An exposed β-strand poses a double problem for a binder: its backbone polar groups need hydrogen-bond partners, while the side chains around it need a surface of matching shape. The site studied here, on a KTSC domain-containing protein from Mesorhizobium, combined such a strand with nearby helices and the end of the chain. The binder was a nanobody. All structures were modeled, so every effect on binding is a prediction and not a measurement.

Target sequence: MPVQKAAALEPERYTVYCADDRIEVSFWDIEQMKVRAGSNVCQFQSYTSYSNALNFAQKNFGGEGATCSC

Starting nanobody: QVQLVESGGGLVQAGGSLKVSCAASGRSISEYSMAWFRQAPGKEREFVSGIFKGGGTFYADSVKGRFTISRDNTKNTVSLQMDSLKPEDTAVYYCAAHRNGNIITLEPEEYDYWGQGTQVTVSS

Predicted complex (target, then binder):
């Protein structure tokens, strides 16, 4: 198999977070999210597809930007 | 080591209510996320509800508005109040704990500790 160049790798995991009381989908892990949002971050389900993570967020919370709490 | 023991299961008529409880021992659950899963005969274990260490809650779509999860860190317990029960809620209900209190996941294999379950049967 050809060696894939590192410059444009797609993320393999998208996670739904509650960060600063708002729903956010990100490829960052929870420790990376805490760098931006401090301790006010909690994690829900992860997916290998960005569209599936967005659908989870929409179905369960009303989409990215919806209010939430940890 | 955390040991989890469920109680409060039983037989209830459709439309009725039941509260199941999970008592933890060995360590305080104050830093853990806690979740309820259930398993009906012939089906895979499925997520029901979870509660972060900070108190935020999350519910499976099939139980939203009918079930309420709560925790009492002073009693080291987690409870699930189940209202408007339906025959399809019949299952063994399991309590689970995740060592990272900021994580709730639908994947049973990610939880560190499990109870042995309590049977809930909803008759029509």

Numbering runs sequentially along each chain, without an antibody scheme. Initially, the nanobody's CDR3 loop lay along target strand residues C42 to Q45, while CDR2 reached target F44, F56, N60, F61 and C70. Every swap was in the nanobody, and each design was built from and compared with the best so far, called the reference.

The first design combined G55I in CDR2 with N102L in CDR3, and its predicted affinity was higher. I55 made a backbone hydrogen bond with target C70, which glycine had only grazed. L102 kept asparagine's contacts with target C42 and Q43 and added nonpolar packing against I30. Either gain could have helped, and the pair became the reference.

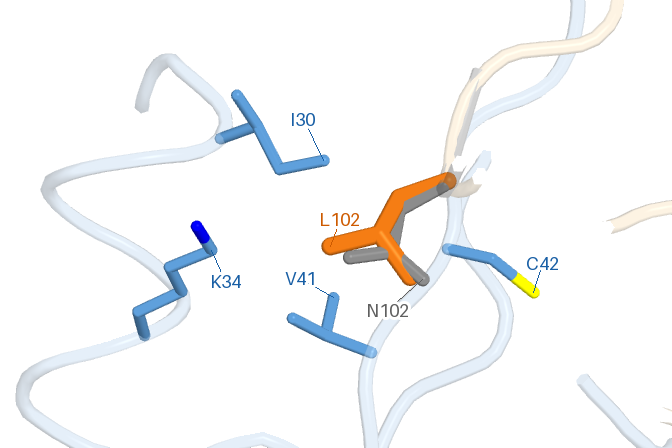
N102L near target I30, K34, V41 and C42, with the old side chain gray, the new one orange and target residues blue. Throughout, dashed lines are the polar contacts of just the one model drawn; the description keeps to bonds found in a majority of the models.

F52V, in CDR2, was predicted to bind far worse. The phenylalanine had rested against target C42, Q43, F44 and C70, and with valine no reliable complex emerged. In this background, the smaller side chain may have left too little support.

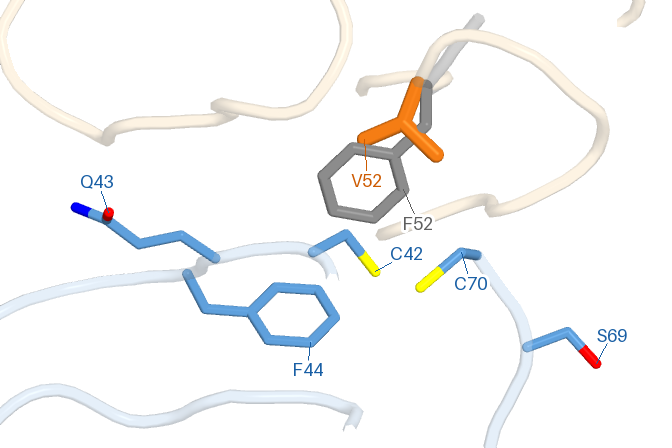
F52V overlaid on the reference pose, near target C42, Q43, F44, S69 and C70.

Pairing I55F with I104F in CDR3 was predicted to be severely damaging. The isoleucines had made backbone hydrogen bonds with target C70 and Q43, respectively. The variant's placement was uncertain, so crowding by either ring was only a possible explanation.

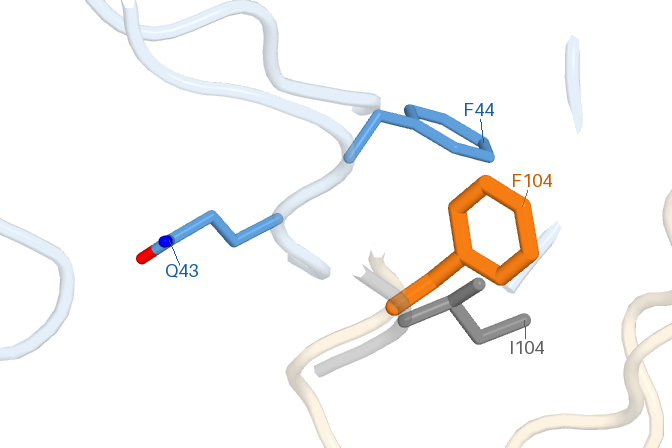
I104F beside target Q43 and F44.

F52L was far inferior by the score. Leucine preserved nonpolar character but not the flat ring that had met target C42, Q43, F44 and C70, and no dependable pose resulted. Hydrophobicity alone seemed insufficient here.

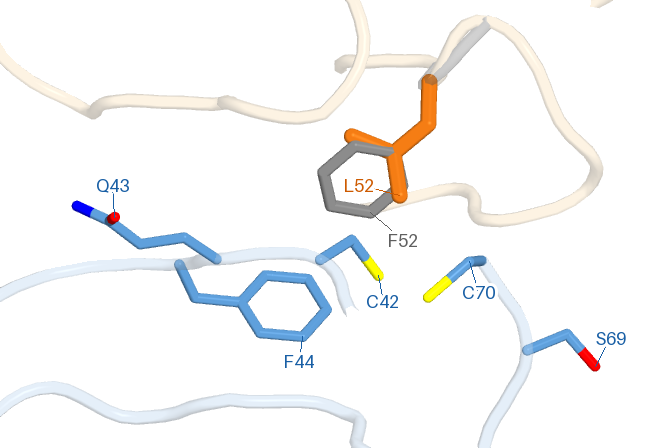
F52L overlaid on the reference pose, near target C42, Q43, F44, S69 and C70.

With L102Y and E107N, both in CDR3, predicted affinity was lower. Tyrosine kept target I30 and the backbone bond to Q43, but traded C42 for K34 and S39. Asparagine lost the glutamate's hydrogen bond to target Q45. Either loss might have been responsible.

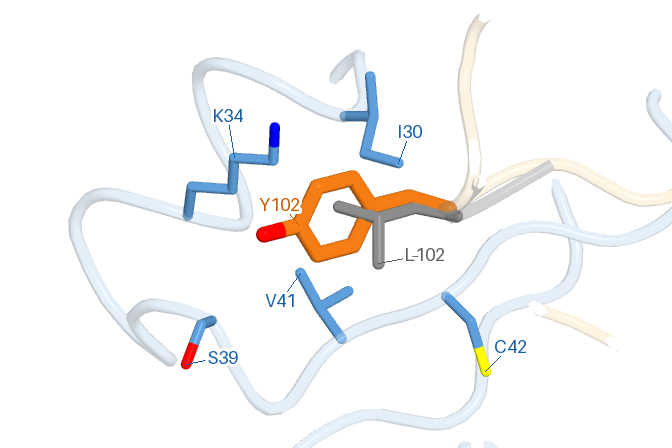
L102Y among target I30, K34, S39, V41 and C42.

The design carrying F52Y and I55Y was predicted to bind much worse. Y52 gained a hydrogen bond to the target Q43 backbone but left C70, while Y55 lost the backbone bond to C70. The pose shifted, suggesting that one new bond could not compensate for a weakened hold on the target's tail.

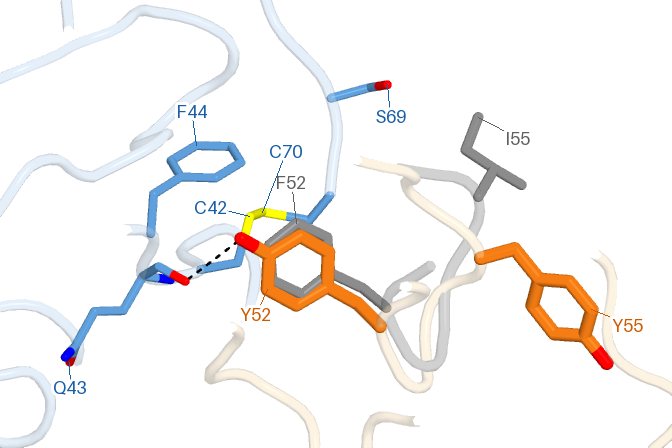
F52Y and I55Y near target C42, Q43, F44, S69 and C70.

Together, F58L in CDR2 and I104V were superior by the score. L58 met the same target residues as phenylalanine had (F44, F56, N60 and F61), and V104 retained the backbone bond to Q43. These unchanged contacts did not explain the gain. Both swaps entered the reference.

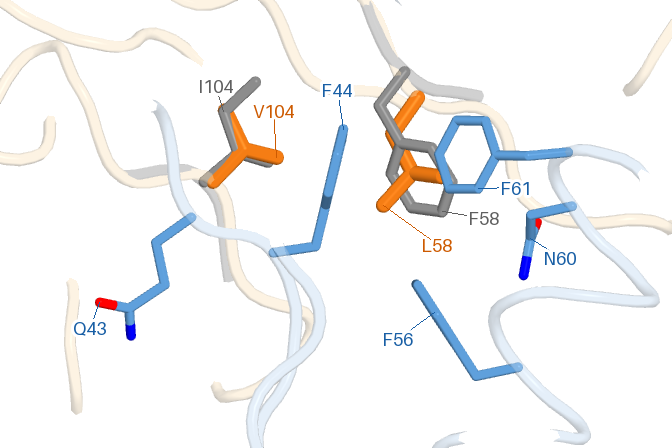
F58L and I104V with target Q43, F44, F56, N60 and F61.

F52V was then tried on this reference and was predicted to be advantageous. Valine kept target C42 and C70 but gave up Q43 and F44, and nanobody L102 lost C42. Those losses offered no explanation, but the reversal was instructive: only F58L and I104V separated this design from the earlier F52V, so the preference at 52 apparently depended on one or both. V52 was carried forward.

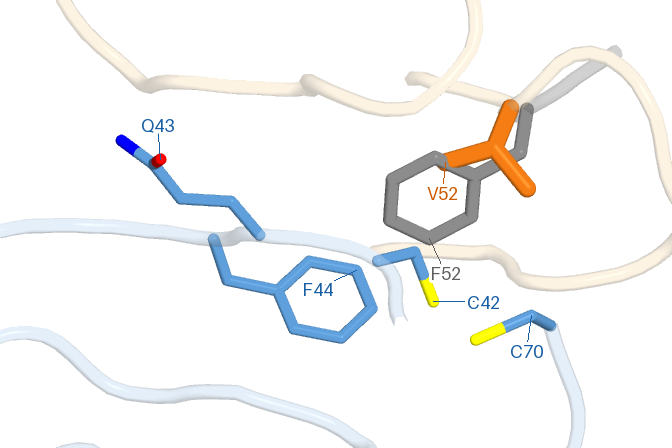
F52V facing target C42, Q43, F44 and C70.

Combining V52A with L106T in CDR3 gave much lower predicted affinity. Alanine lost target C42 and C70 and found no stable replacement. T106 still packed against and hydrogen-bonded to target Q45, though no longer through leucine's backbone bond, and nanobody V104 gained F44. Either smaller side chain may have left space unfilled.

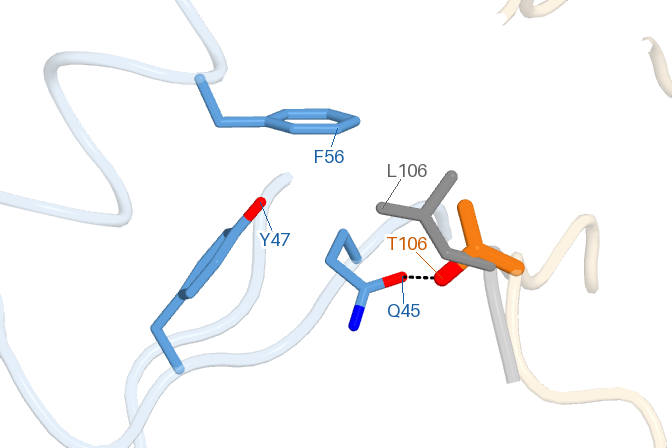
L106T near target Q45, Y47 and F56.

G54N in CDR2 with V104E was far inferior by the score. G54 had just brushed target C70, V104 had paired with the Q43 backbone, and the variant had no trustworthy pose. Burying a charge beside the strand or losing glycine's flexibility could each have been costly.

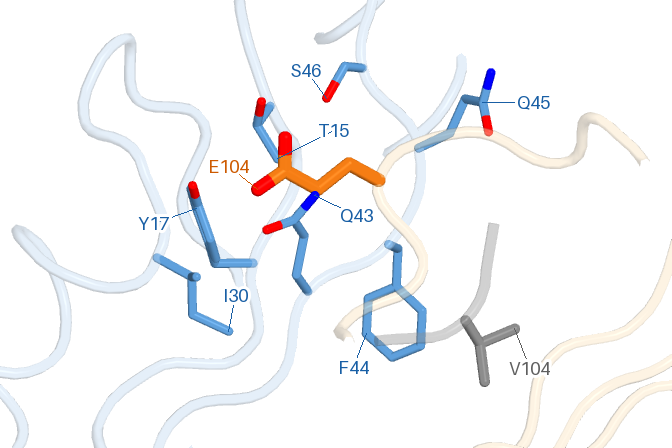
V104E overlaid on the reference pose, near target T15, Y17, I30, Q43, F44, Q45 and S46.

On its own, L58G was predicted to be highly damaging. It removed the side chain that had covered target F44, F56, N60 and F61, and the complex could no longer be placed with confidence. This largely aromatic patch seemed to need a nonpolar partner, although glycine may also have loosened the nanobody backbone.

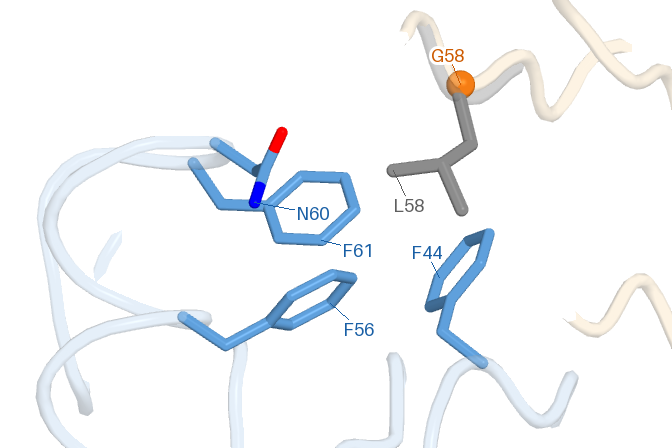
L58G overlaid on the reference pose, near target F44, F56, N60 and F61.

The CDR2 swap G56A was predicted to bind better. In the reference, glycine only skimmed target S69 and C70, whereas alanine packed against F44 and C70 and made a backbone hydrogen bond with C70. Meanwhile, nanobody V52 drew back from C42 and C70, and L58 from F44. The added methyl probably filled a small gap and steadied the loop. This design became the reference.

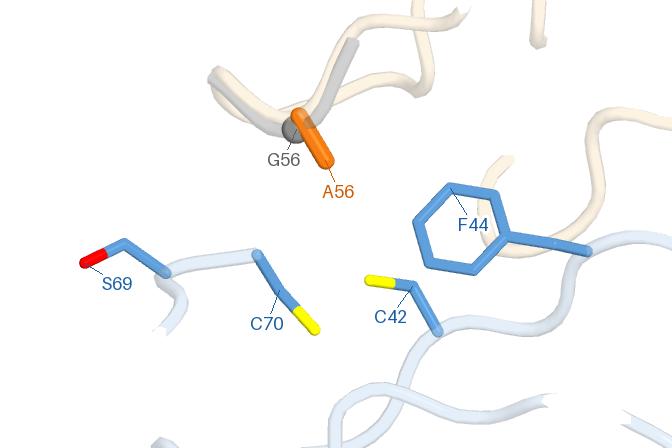
G56A beside target C42, F44, S69 and C70.

For G54S with I103R in CDR3, predicted affinity was far lower. Serine, like glycine, hardly met target C70. Arginine kept isoleucine's packing on target Q43 and added hydrogen bonds to S46 and the F44 backbone, so the contacts did not account for the drop.

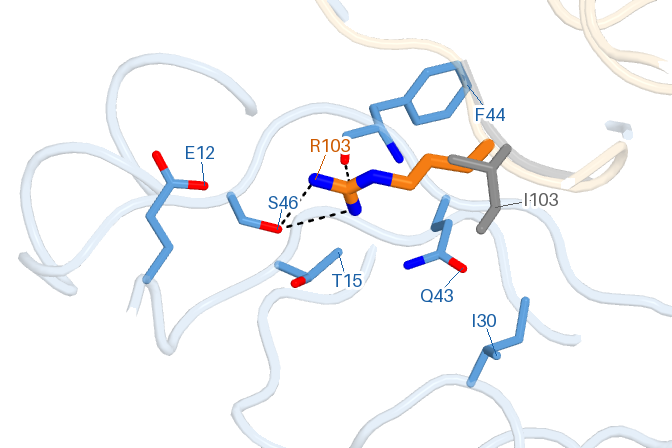
I103R among target E12, T15, I30, Q43, F44 and S46.

I55D with I103V was inferior by the score. Aspartate kept the backbone bond to target C70 but lost isoleucine's packing on S69. Valine still met target Q43, and nanobody L106 gained target F56. Lost packing or an acidic group near the target's carboxyl end might have hurt, but neither swap was isolated.

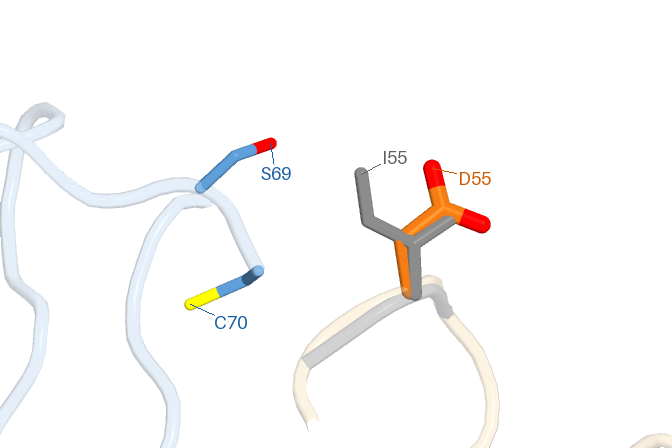
I55D next to target S69 and C70.

V52L, joined by T105I in CDR3, was predicted to bind far worse. Leucine pressed against target C42 and F44, where valine had only grazed C42 and C70, and position 105 stayed at the margin of the strand. Nanobody L102 regained target C42, but L58 lost F61, hinting that added bulk had disturbed the fit at the helix.

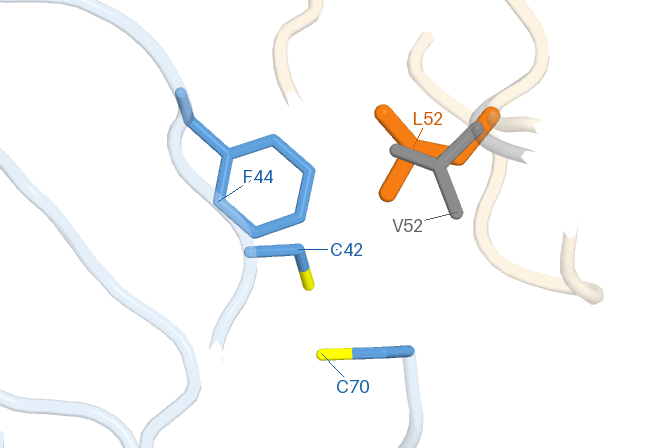
V52L near target C42, F44 and C70.

The pair I103M and T105D was predicted to be strongly damaging. Methionine kept target Q43 and added I30, while aspartate, like threonine, scarcely reached F44 and Q45. Nanobody E107 lost its hydrogen bond to target Q45, possibly because a second negative charge now lay nearby.

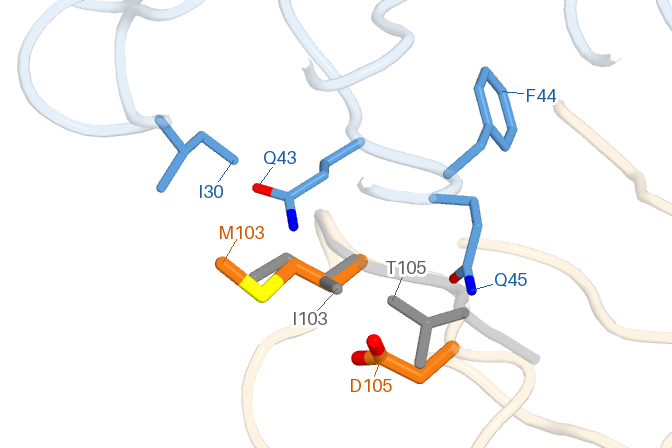
I103M and T105D with target I30, Q43, F44 and Q45.

I103R alone had lower predicted affinity. Arginine again kept target Q43 and bonded to S46 and the F44 backbone, and nanobody L58 regained F44. Those bonds may not have repaid the cost of stripping water from a charged group. The larger drop with G54S present suggested that serine had carried its own penalty.

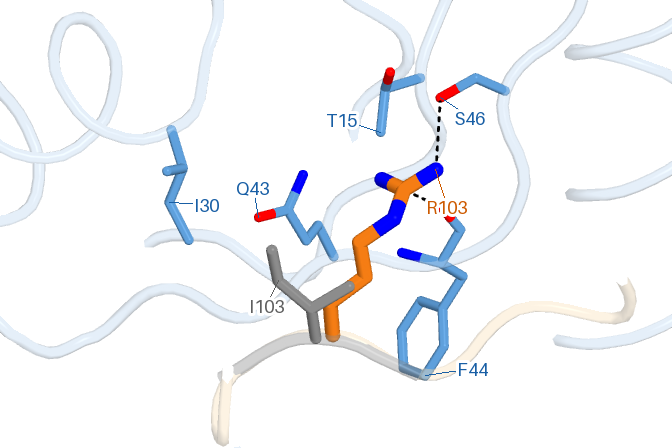
I103R near target T15, I30, Q43, F44 and S46.

I55G together with V104Y was far inferior by the score. I55 had packed on target S69 and bonded to the C70 backbone, while V104 had paired with Q43. No credible pose remained to show whether lost packing or added bulk mattered more.

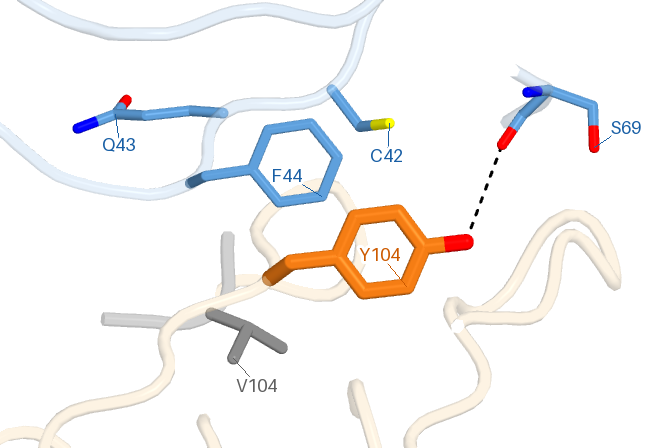
V104Y beside target C42, Q43, F44 and S69.

The best design overall was the reference established by G56A, carrying F52V, G55I, G56A, F58L, N102L and I104V. It had a confidently modeled interface and was predicted to bind far better than the starting nanobody.

Its sequence: QVQLVESGGGLVQAGGSLKVSCAASGRSISEYSMAWFRQAPGKEREFVSGIVKGIATLYADSVKGRFTISRDNTKNTVSLQMDSLKPEDTAVYYCAAHRNGLIVTLEPEEYDYWGQGTQVTVSS

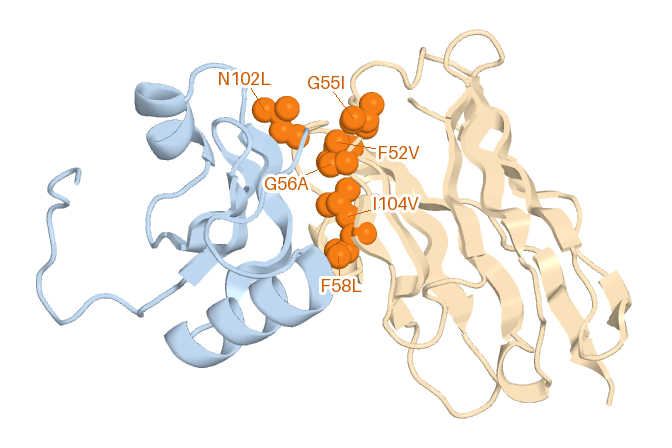
The final complex, with the target pale blue, the nanobody pale orange and side chains that differ from the start as orange spheres.

Along the target strand, the predictions favored backbone pairing with Q43 through nanobody positions 102 and 104, and hydrogen bonds to Q45 from L106 and E107. The preferred side chains at 102 to 104 were aliphatic: leucine reaching target I30, isoleucine against Q43, and a compact valine.

At the target's tail, they favored nanobody I55 against S69 and the small A56 against F44, both bonded to the C70 backbone. At the target helix, they favored nanobody L58 over F56, N60 and F61, supported by framework D61 in a salt bridge with target K59 and framework K64 bonded to target N60, although neither framework residue was varied. Valine was preferred at nanobody position 52 only once L58 and V104 were present.

The predictions argued most directly against glycine at 58, arginine at 103 and leucine at 52. Less certainly, because the swaps came in pairs, they disfavored aromatic residues at 55, aromatic or charged ones at 104, and replacing G54 or T105. Overall, they favored modest nonpolar side chains that preserved the backbone hydrogen bonds.